# Shaping a nanobody interface against a VapC family toxin

A protein surface that mixes hydrophobic side chains, acidic groups and exposed backbone sets a binder a demanding chemical problem: it must cover the nonpolar patches without leaving polar groups buried and unpaired. The site considered here is such a surface, on a type II toxin-antitoxin system VapC family toxin from Myxococcales, and the binder is a nanobody. All structures are computed, and every statement about binding is a judgement of those modelled interfaces rather than a measurement.

The target sequence, which may represent one domain of the protein, is: MRLLLDTCALLWFVDDADQLSATARQQLADGDNEVFVSVASYWEIVIKYHKGRLELPCEPDEWFSAAVAEDALLDVEAPDITALHRLGSPGEHKDPFDRLLIATASRLDLAIVTSDVRFAPYGVKVVW

The starting nanobody is: EVQLVESGGGLVQAGGSLRLSCVASGIIIARVGMAWYRQPPGNERDWVATIKKMSPDYADSVKGRFTVSRDNAKNTLYLQMNSLEPEDTATYYCWDKANEIWGQGTLVTVSS

Structure prediction before any mutation:
Amino acid sequence: MRLLLDTCALLWFVDDADQLSATARQQLADGDNEVFVSVASYWEIVIKYHKGRLELPCEPDEWFSAAVAEDALLDVEAPDITALHRLGSPGEHKDPFDRLLIATASRLDLAIVTSDVRFAPYGVKVVW
Amino acid sequence: EVQLVESGGGLVQAGGSLRLSCVASGIIIARVGMAWYRQPPGNERDWVATIKKMSPDYADSVKGRFTVSRDNAKNTLYLQMNSLEPEDTATYYCWDKANEIWGQGTLVTVSS
């Protein structure tokens, strides 16, 4: 299975936090699964960190680079402008970072690891 | 199937050192919470160390003497044990938090 972490799932995964569900832990541990992270999540983390809304044990760039390297994650650097266009009009879920993740998952046929029920109506596979 | 295989145990004199290995298959060790536990003869399993993404964590009784690490290329978890004491005598197990799987254990005996 090819998995894309949403921003909260990424934070919980790196911190080995209890908020990460048992199902998510098992899927992320499975050697047959590829685990992706998006620059959209990195950008969201940087913004929250500078606003004082997120604490990290080090600078965001060091934190993200370590997470990618230490946890054998595959990064996705650029969003697909065509996939963003095909996403259509925003419904009730207007968070631009979440919309970028949905577009990326649709383009690359990834399942999203997220606890947020609002991702499912966009037709992407969800793991939690 | 997930398997964890410990090795590197043996008999060592007090003050000595050993390095334990735990080879994993069926999981990617970099992506899981992994830990070392030990079971002294006739006692319960005690937590020794956990490898976290950014910083490992240790039981007070082993801080400064034991170091946990991993080699992602070999899918292997290590426990470097220095300044061993007779109280460190136990069967050492590695543990996979995600699947709740234990290894078979490796015996460490520290003589006076």

Residues are numbered sequentially along each chain, not by an antibody scheme. In the starting model, the nanobody's CDR1 runs along target residues A29 to G31 and reaches F13, L28 and V35. CDR2 lies near target F13, V14 and D71, and CDR3 near target D16 and R25. Each mutant is built on the best design so far and compared with it.

## 1. R31M

R31M, in CDR1, is predicted to bind far more weakly. The binder's arginine lies against target F13, L28 and V35 and hydrogen-bonds to the backbone of target N33 and A72, whereas the mutant cannot be placed reliably. Methionine keeps a long nonpolar chain but has no side-chain donor, which suggests that hydrophobic contact alone is insufficient here.

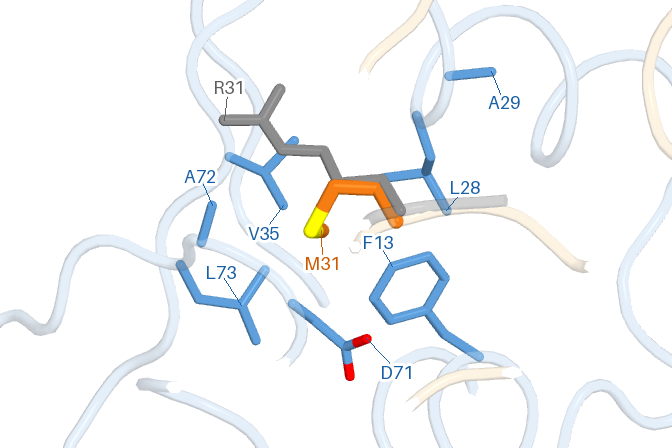
R31M laid onto the earlier design's pose near target F13, L28, V35 and A72, with the old side chain gray, the new one orange and target residues blue. Each close-up shows one of several predicted models, with close polar atoms joined by dashes; only those that persist from model to model count as bonds in the text.

## 2. A98L

With A98L, in CDR3, predicted binding is weaker. The alanine rests against target R25, and the leucine mutant yields no dependable complex. There may be too little room beside this target helix for a larger, branched side chain.

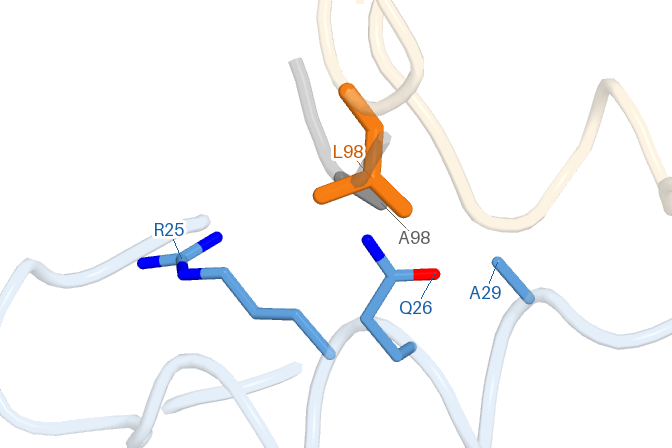
A98L with target R25, Q26 and A29.

## 3. G26H

G26H leaves predicted binding essentially unchanged. This CDR1 position hydrogen-bonds to target G31, backbone to backbone, both before and after the edit. The imidazole adds no contact, and the starting design remains the best so far.

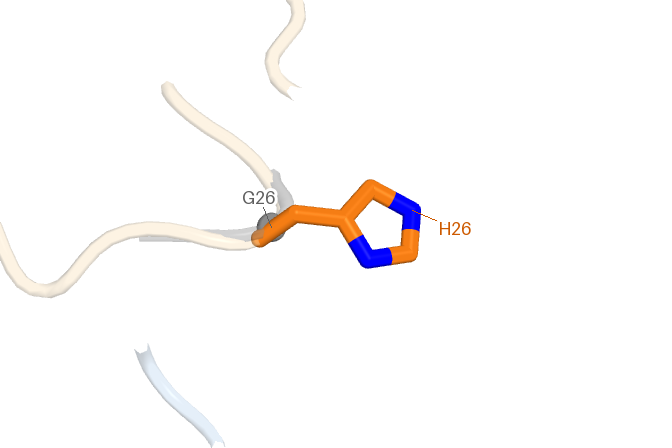
G26H, with no target residue close enough to be drawn.

## 4. G33D

G33D, in CDR1, comes out behind in the prediction. The glycine only grazes target D16, and with aspartate the binding mode becomes uncertain. Repulsion between neighbouring carboxylates is a plausible cause.

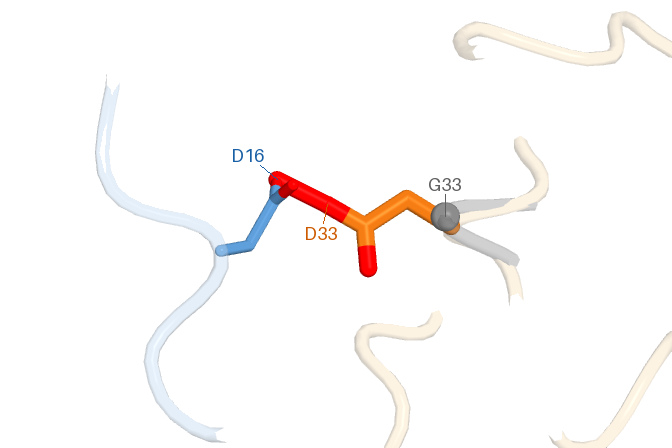
G33D beside target D16.

## 5. A30G

A30G makes little difference to the prediction and is not kept. The CDR1 alanine sits against target D71, while glycine merely skims target E70 and D71. The methyl group apparently contributes little on this acidic edge.

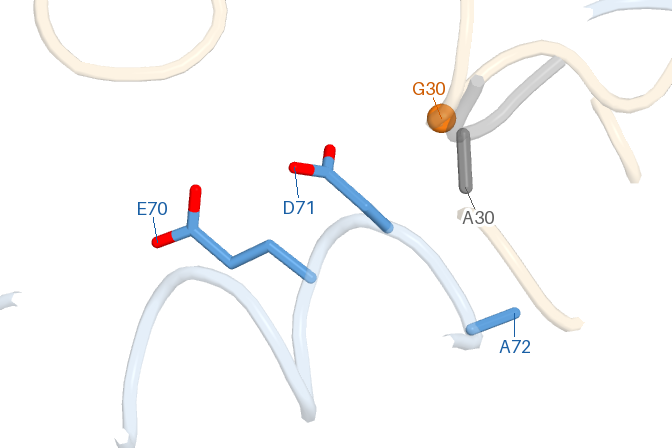
A30G with target E70, D71 and A72.

## 6. M54R

M54R, in CDR2, is predicted to boost binding. Methionine brushes target P57, C58 and W63, and arginine is just as lightly engaged with target V14, W63 and A66. These contacts do not explain the gain, although a positive charge may suit a region that includes target E70 and D71. This mutant becomes the best design so far.

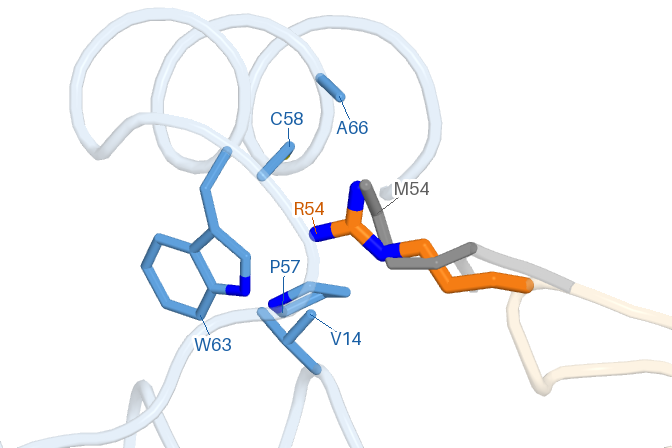
M54R among target V14, P57, C58, W63 and A66.

## 7. N99Y

N99Y, in CDR3, is predicted to diminish binding sharply. Asparagine makes only glancing contact with target Q26, and the tyrosine mutant has no trustworthy placement. So slight an original contact offers no clear explanation for so large a loss.

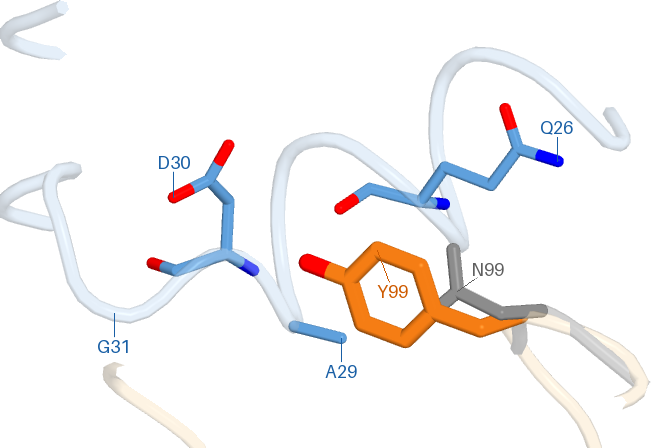
N99Y laid onto the earlier design's pose near target Q26, A29, D30 and G31.

## 8. I27W

Predicted binding is much weaker with I27W. The CDR1 isoleucine leans on target A29, between binder residues that hydrogen-bond to the target's backbone. With tryptophan no convincing complex emerges, perhaps because the broad indole cannot fit where the two chains run so close.

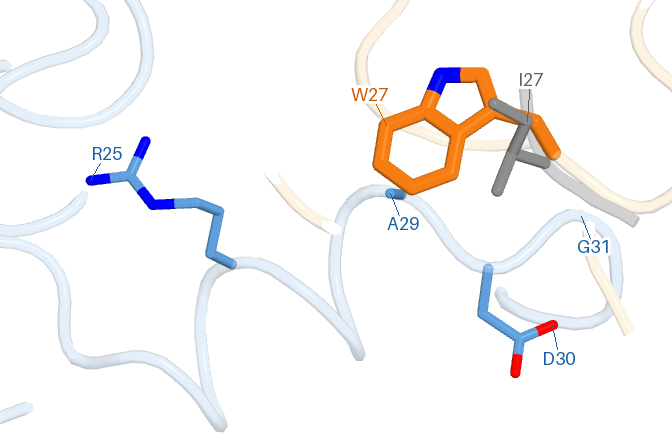
I27W laid onto the earlier design's pose near target R25, A29, D30 and G31.

## 9. K52P

K52P, in CDR2, comes out level in the prediction. Lysine hydrogen-bonds to the backbone of target F13 and lies against target D16, and proline retains only the latter contact. The hydrogen bond therefore seems dispensable, but the edit brings no advantage and lysine stays.

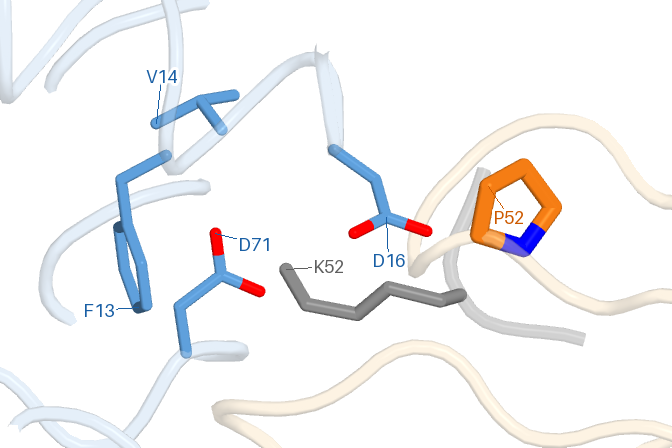
K52P with target F13, V14, D16 and D71.

## 10. I27T

The I27T mutant falls far behind in the prediction. Isoleucine's contact with target A29 gives way to an ill-defined complex. Threonine is also β-branched, but shorter and polar. Taken with the tryptophan result, this suggests that binder position 27 needs both the size and the hydrophobicity of isoleucine.

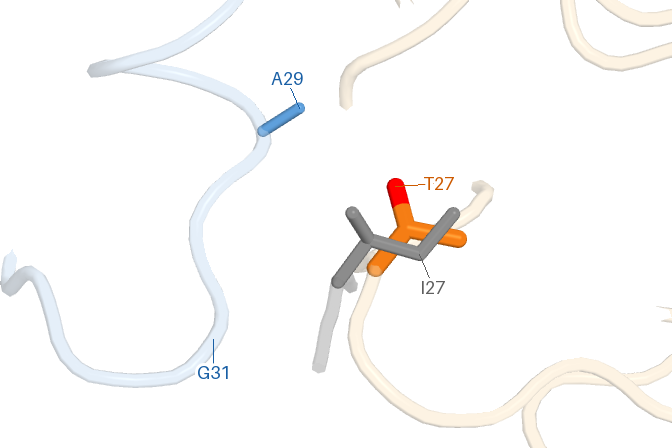
I27T beside target A29 and G31.

## 11. A98Y

A98Y is predicted to bind much more weakly. As with leucine, replacing the alanine that meets target R25 leaves the nanobody without a reliable position. The larger side chain brings the larger loss, consistent with restricted space at this point in CDR3.

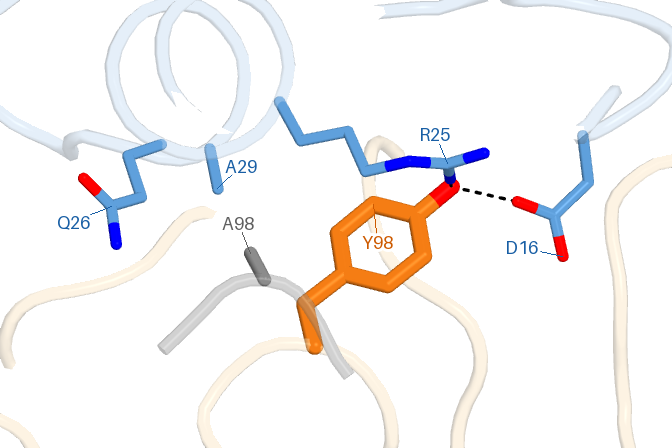
A98Y with target D16, R25, Q26 and A29.

## 12. N99F

With N99F, predicted binding is stronger. Phenylalanine settles against target Q26, which asparagine scarcely reaches, and the backbone of binder A98 gains a hydrogen bond to that glutamine. The ring may help seat CDR3 on the helix. Tyrosine differs only by a hydroxyl, so its poor showing may reflect that group's length or polarity, though the contacts cannot confirm this. The best design so far now carries M54R+N99F.

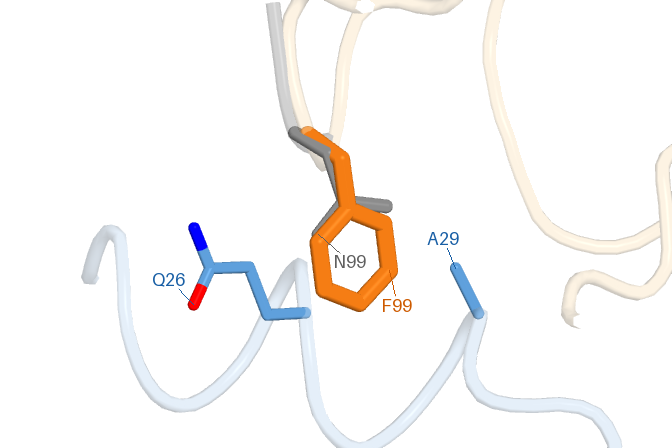
N99F beside target Q26 and A29.

## 13. K53R

K53R, in CDR2, has no appreciable effect on predicted binding. Arginine preserves lysine's salt bridge with target D71 and its contact with target V14, while giving up the side-chain contact and backbone hydrogen bond with target F13. Either long, basic residue appears to serve, and lysine is retained.

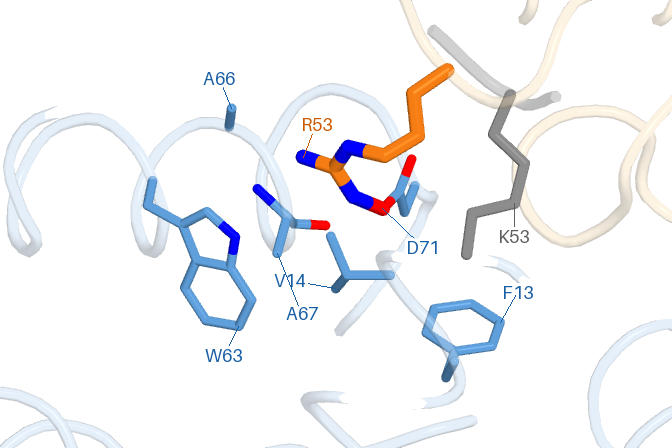
K53R among target F13, V14, A66 and D71.

## 14. R31S

R31S is predicted to diminish binding severely. In the best design so far, this arginine covers target F13, L28 and V35 and hydrogen-bonds to the backbone of target L28, N33 and A72. The serine mutant cannot be positioned with confidence. Methionine offers length without donors and serine a donor without length, so the site probably requires both.

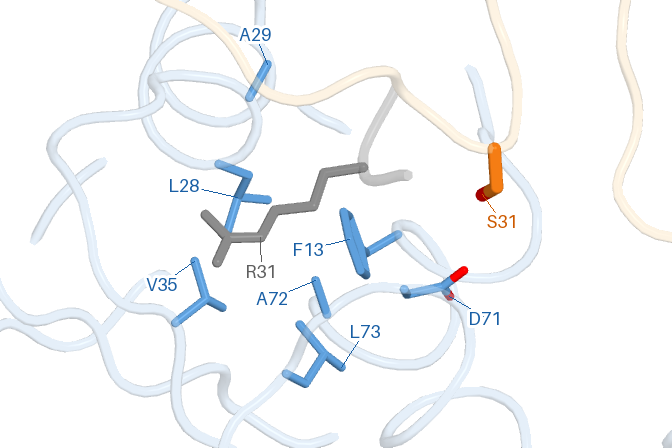
R31S laid onto the earlier design's pose near target F13, L28, V35 and A72.

## 15. G26S

G26S comes out far behind in the prediction. Glycine makes the backbone hydrogen bond to target G31, but no well-defined complex is obtained with serine. Because the larger histidine is tolerated, neither crowding nor a strict need for glycine accounts for this result.

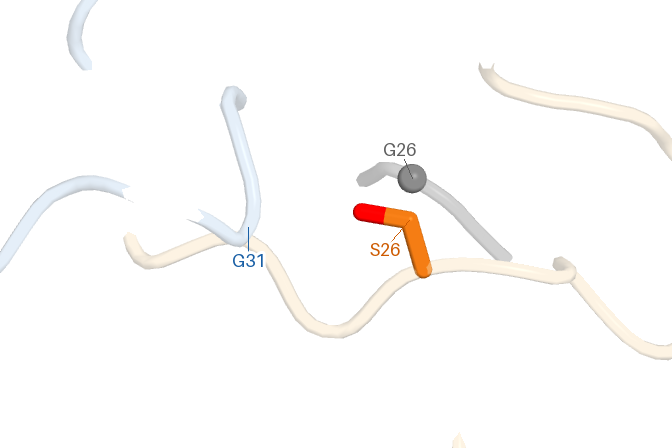
G26S laid onto the earlier design's pose beside target G31.

## 16. A98G

Predicted binding holds steady with A98G. Alanine contacts target R25 and hydrogen-bonds through its backbone to target Q26, whereas glycine only skirts target R25, Q26 and A29. Meanwhile, binder F99 gains contact with target A29 and D30, which may compensate. The position thus seems to accept a smaller residue more readily than a larger one. Alanine is kept.

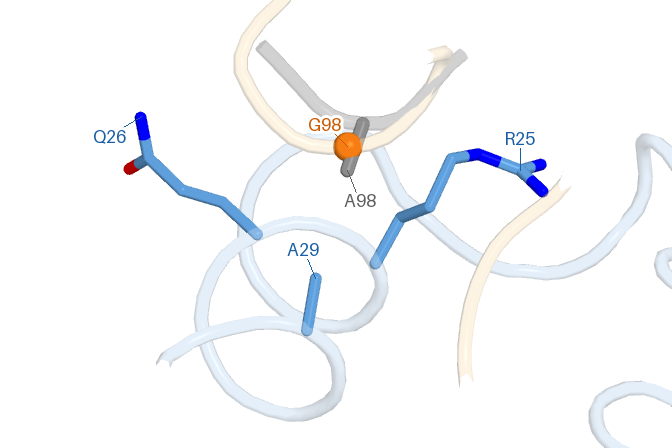
A98G with target R25, Q26 and A29.

## 17. G26N

The G26N mutant is predicted to bind far more weakly. As with serine, the complex containing the backbone bond to target G31 is no longer modelled reliably. Both small polar residues fare badly while histidine is neutral, a pattern the contacts leave unexplained.

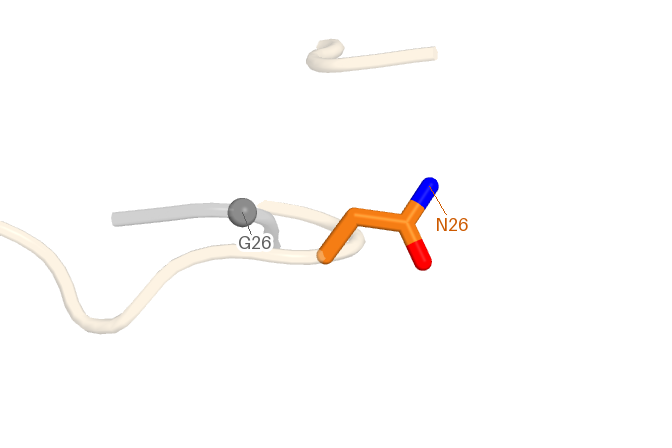
G26N laid onto the earlier design's pose, with no target residue close enough to be drawn.

## 18. G33T

G33T is predicted to bind more tightly. Threonine hydrogen-bonds to target D16, which glycine hardly reaches. Elsewhere, binder R54 comes to rest against target E70, and binder K97 loses a salt bridge with target D18. The contrast with aspartate suggests that target D16 favors a neutral donor over another negative charge. The edit is carried forward.

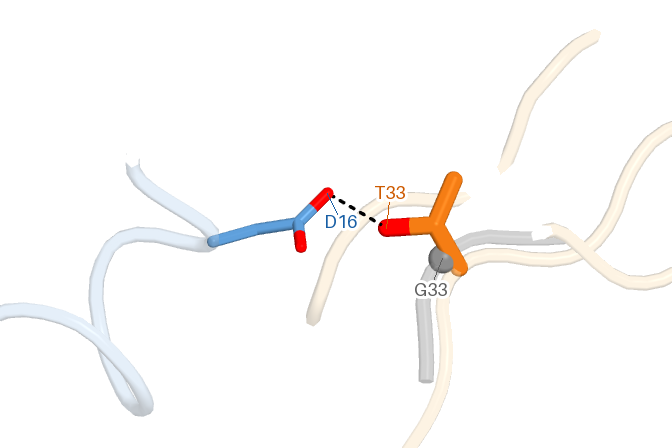
G33T beside target D16.

## The resulting design

The best design overall is G33T+M54R+N99F. Its interface is modelled with confidence, and its predicted binding is much stronger than that of the starting nanobody.

Its sequence is: EVQLVESGGGLVQAGGSLRLSCVASGIIIARVTMAWYRQPPGNERDWVATIKKRSPDYADSVKGRFTVSRDNAKNTLYLQMNSLEPEDTATYYCWDKAFEIWGQGTLVTVSS

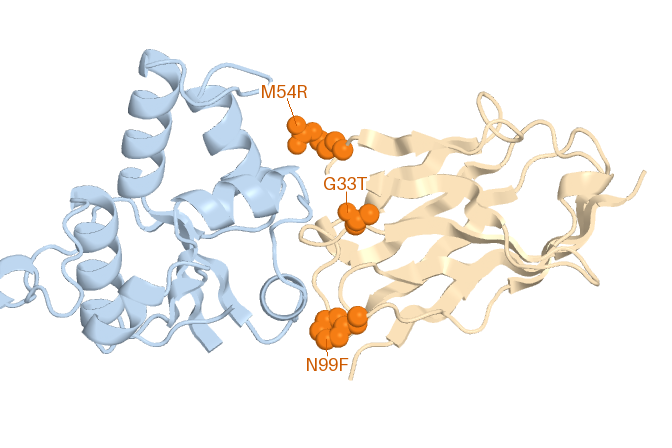
The whole final complex, with the target pale blue, the binder pale orange and the side chains that differ from the start shown as orange spheres.

## What the target asks of a binder

The predictions favor an interface centred on CDR1. Binder R31 supplies a long chain against target F13, L28 and V35, together with donors for the target's backbone. Binder I27 provides a medium-sized hydrophobic side chain against target A29, while binder G26 and I28 pair with the backbone of target G31 and A29.

Around this core, the predictions favor donors and positive charges facing the target's acids. In the final model, binder T33 hydrogen-bonds to target D16, and binder R54 forms a salt bridge with target E70. In CDR3, a small residue at position 98 suits the space beside target R25, and phenylalanine at 99 suits target Q26. Binder positions 30, 52 and 53 appear more forgiving, although each is tested with only one replacement.

The changes to avoid on the binder, according to the predictions, are shortening R31 or removing its donors, putting a bulky or polar residue in place of I27, enlarging A98, and placing an acid at 33. Tyrosine at 99 and serine or asparagine at 26 are also strongly disfavored, for reasons the models do not resolve.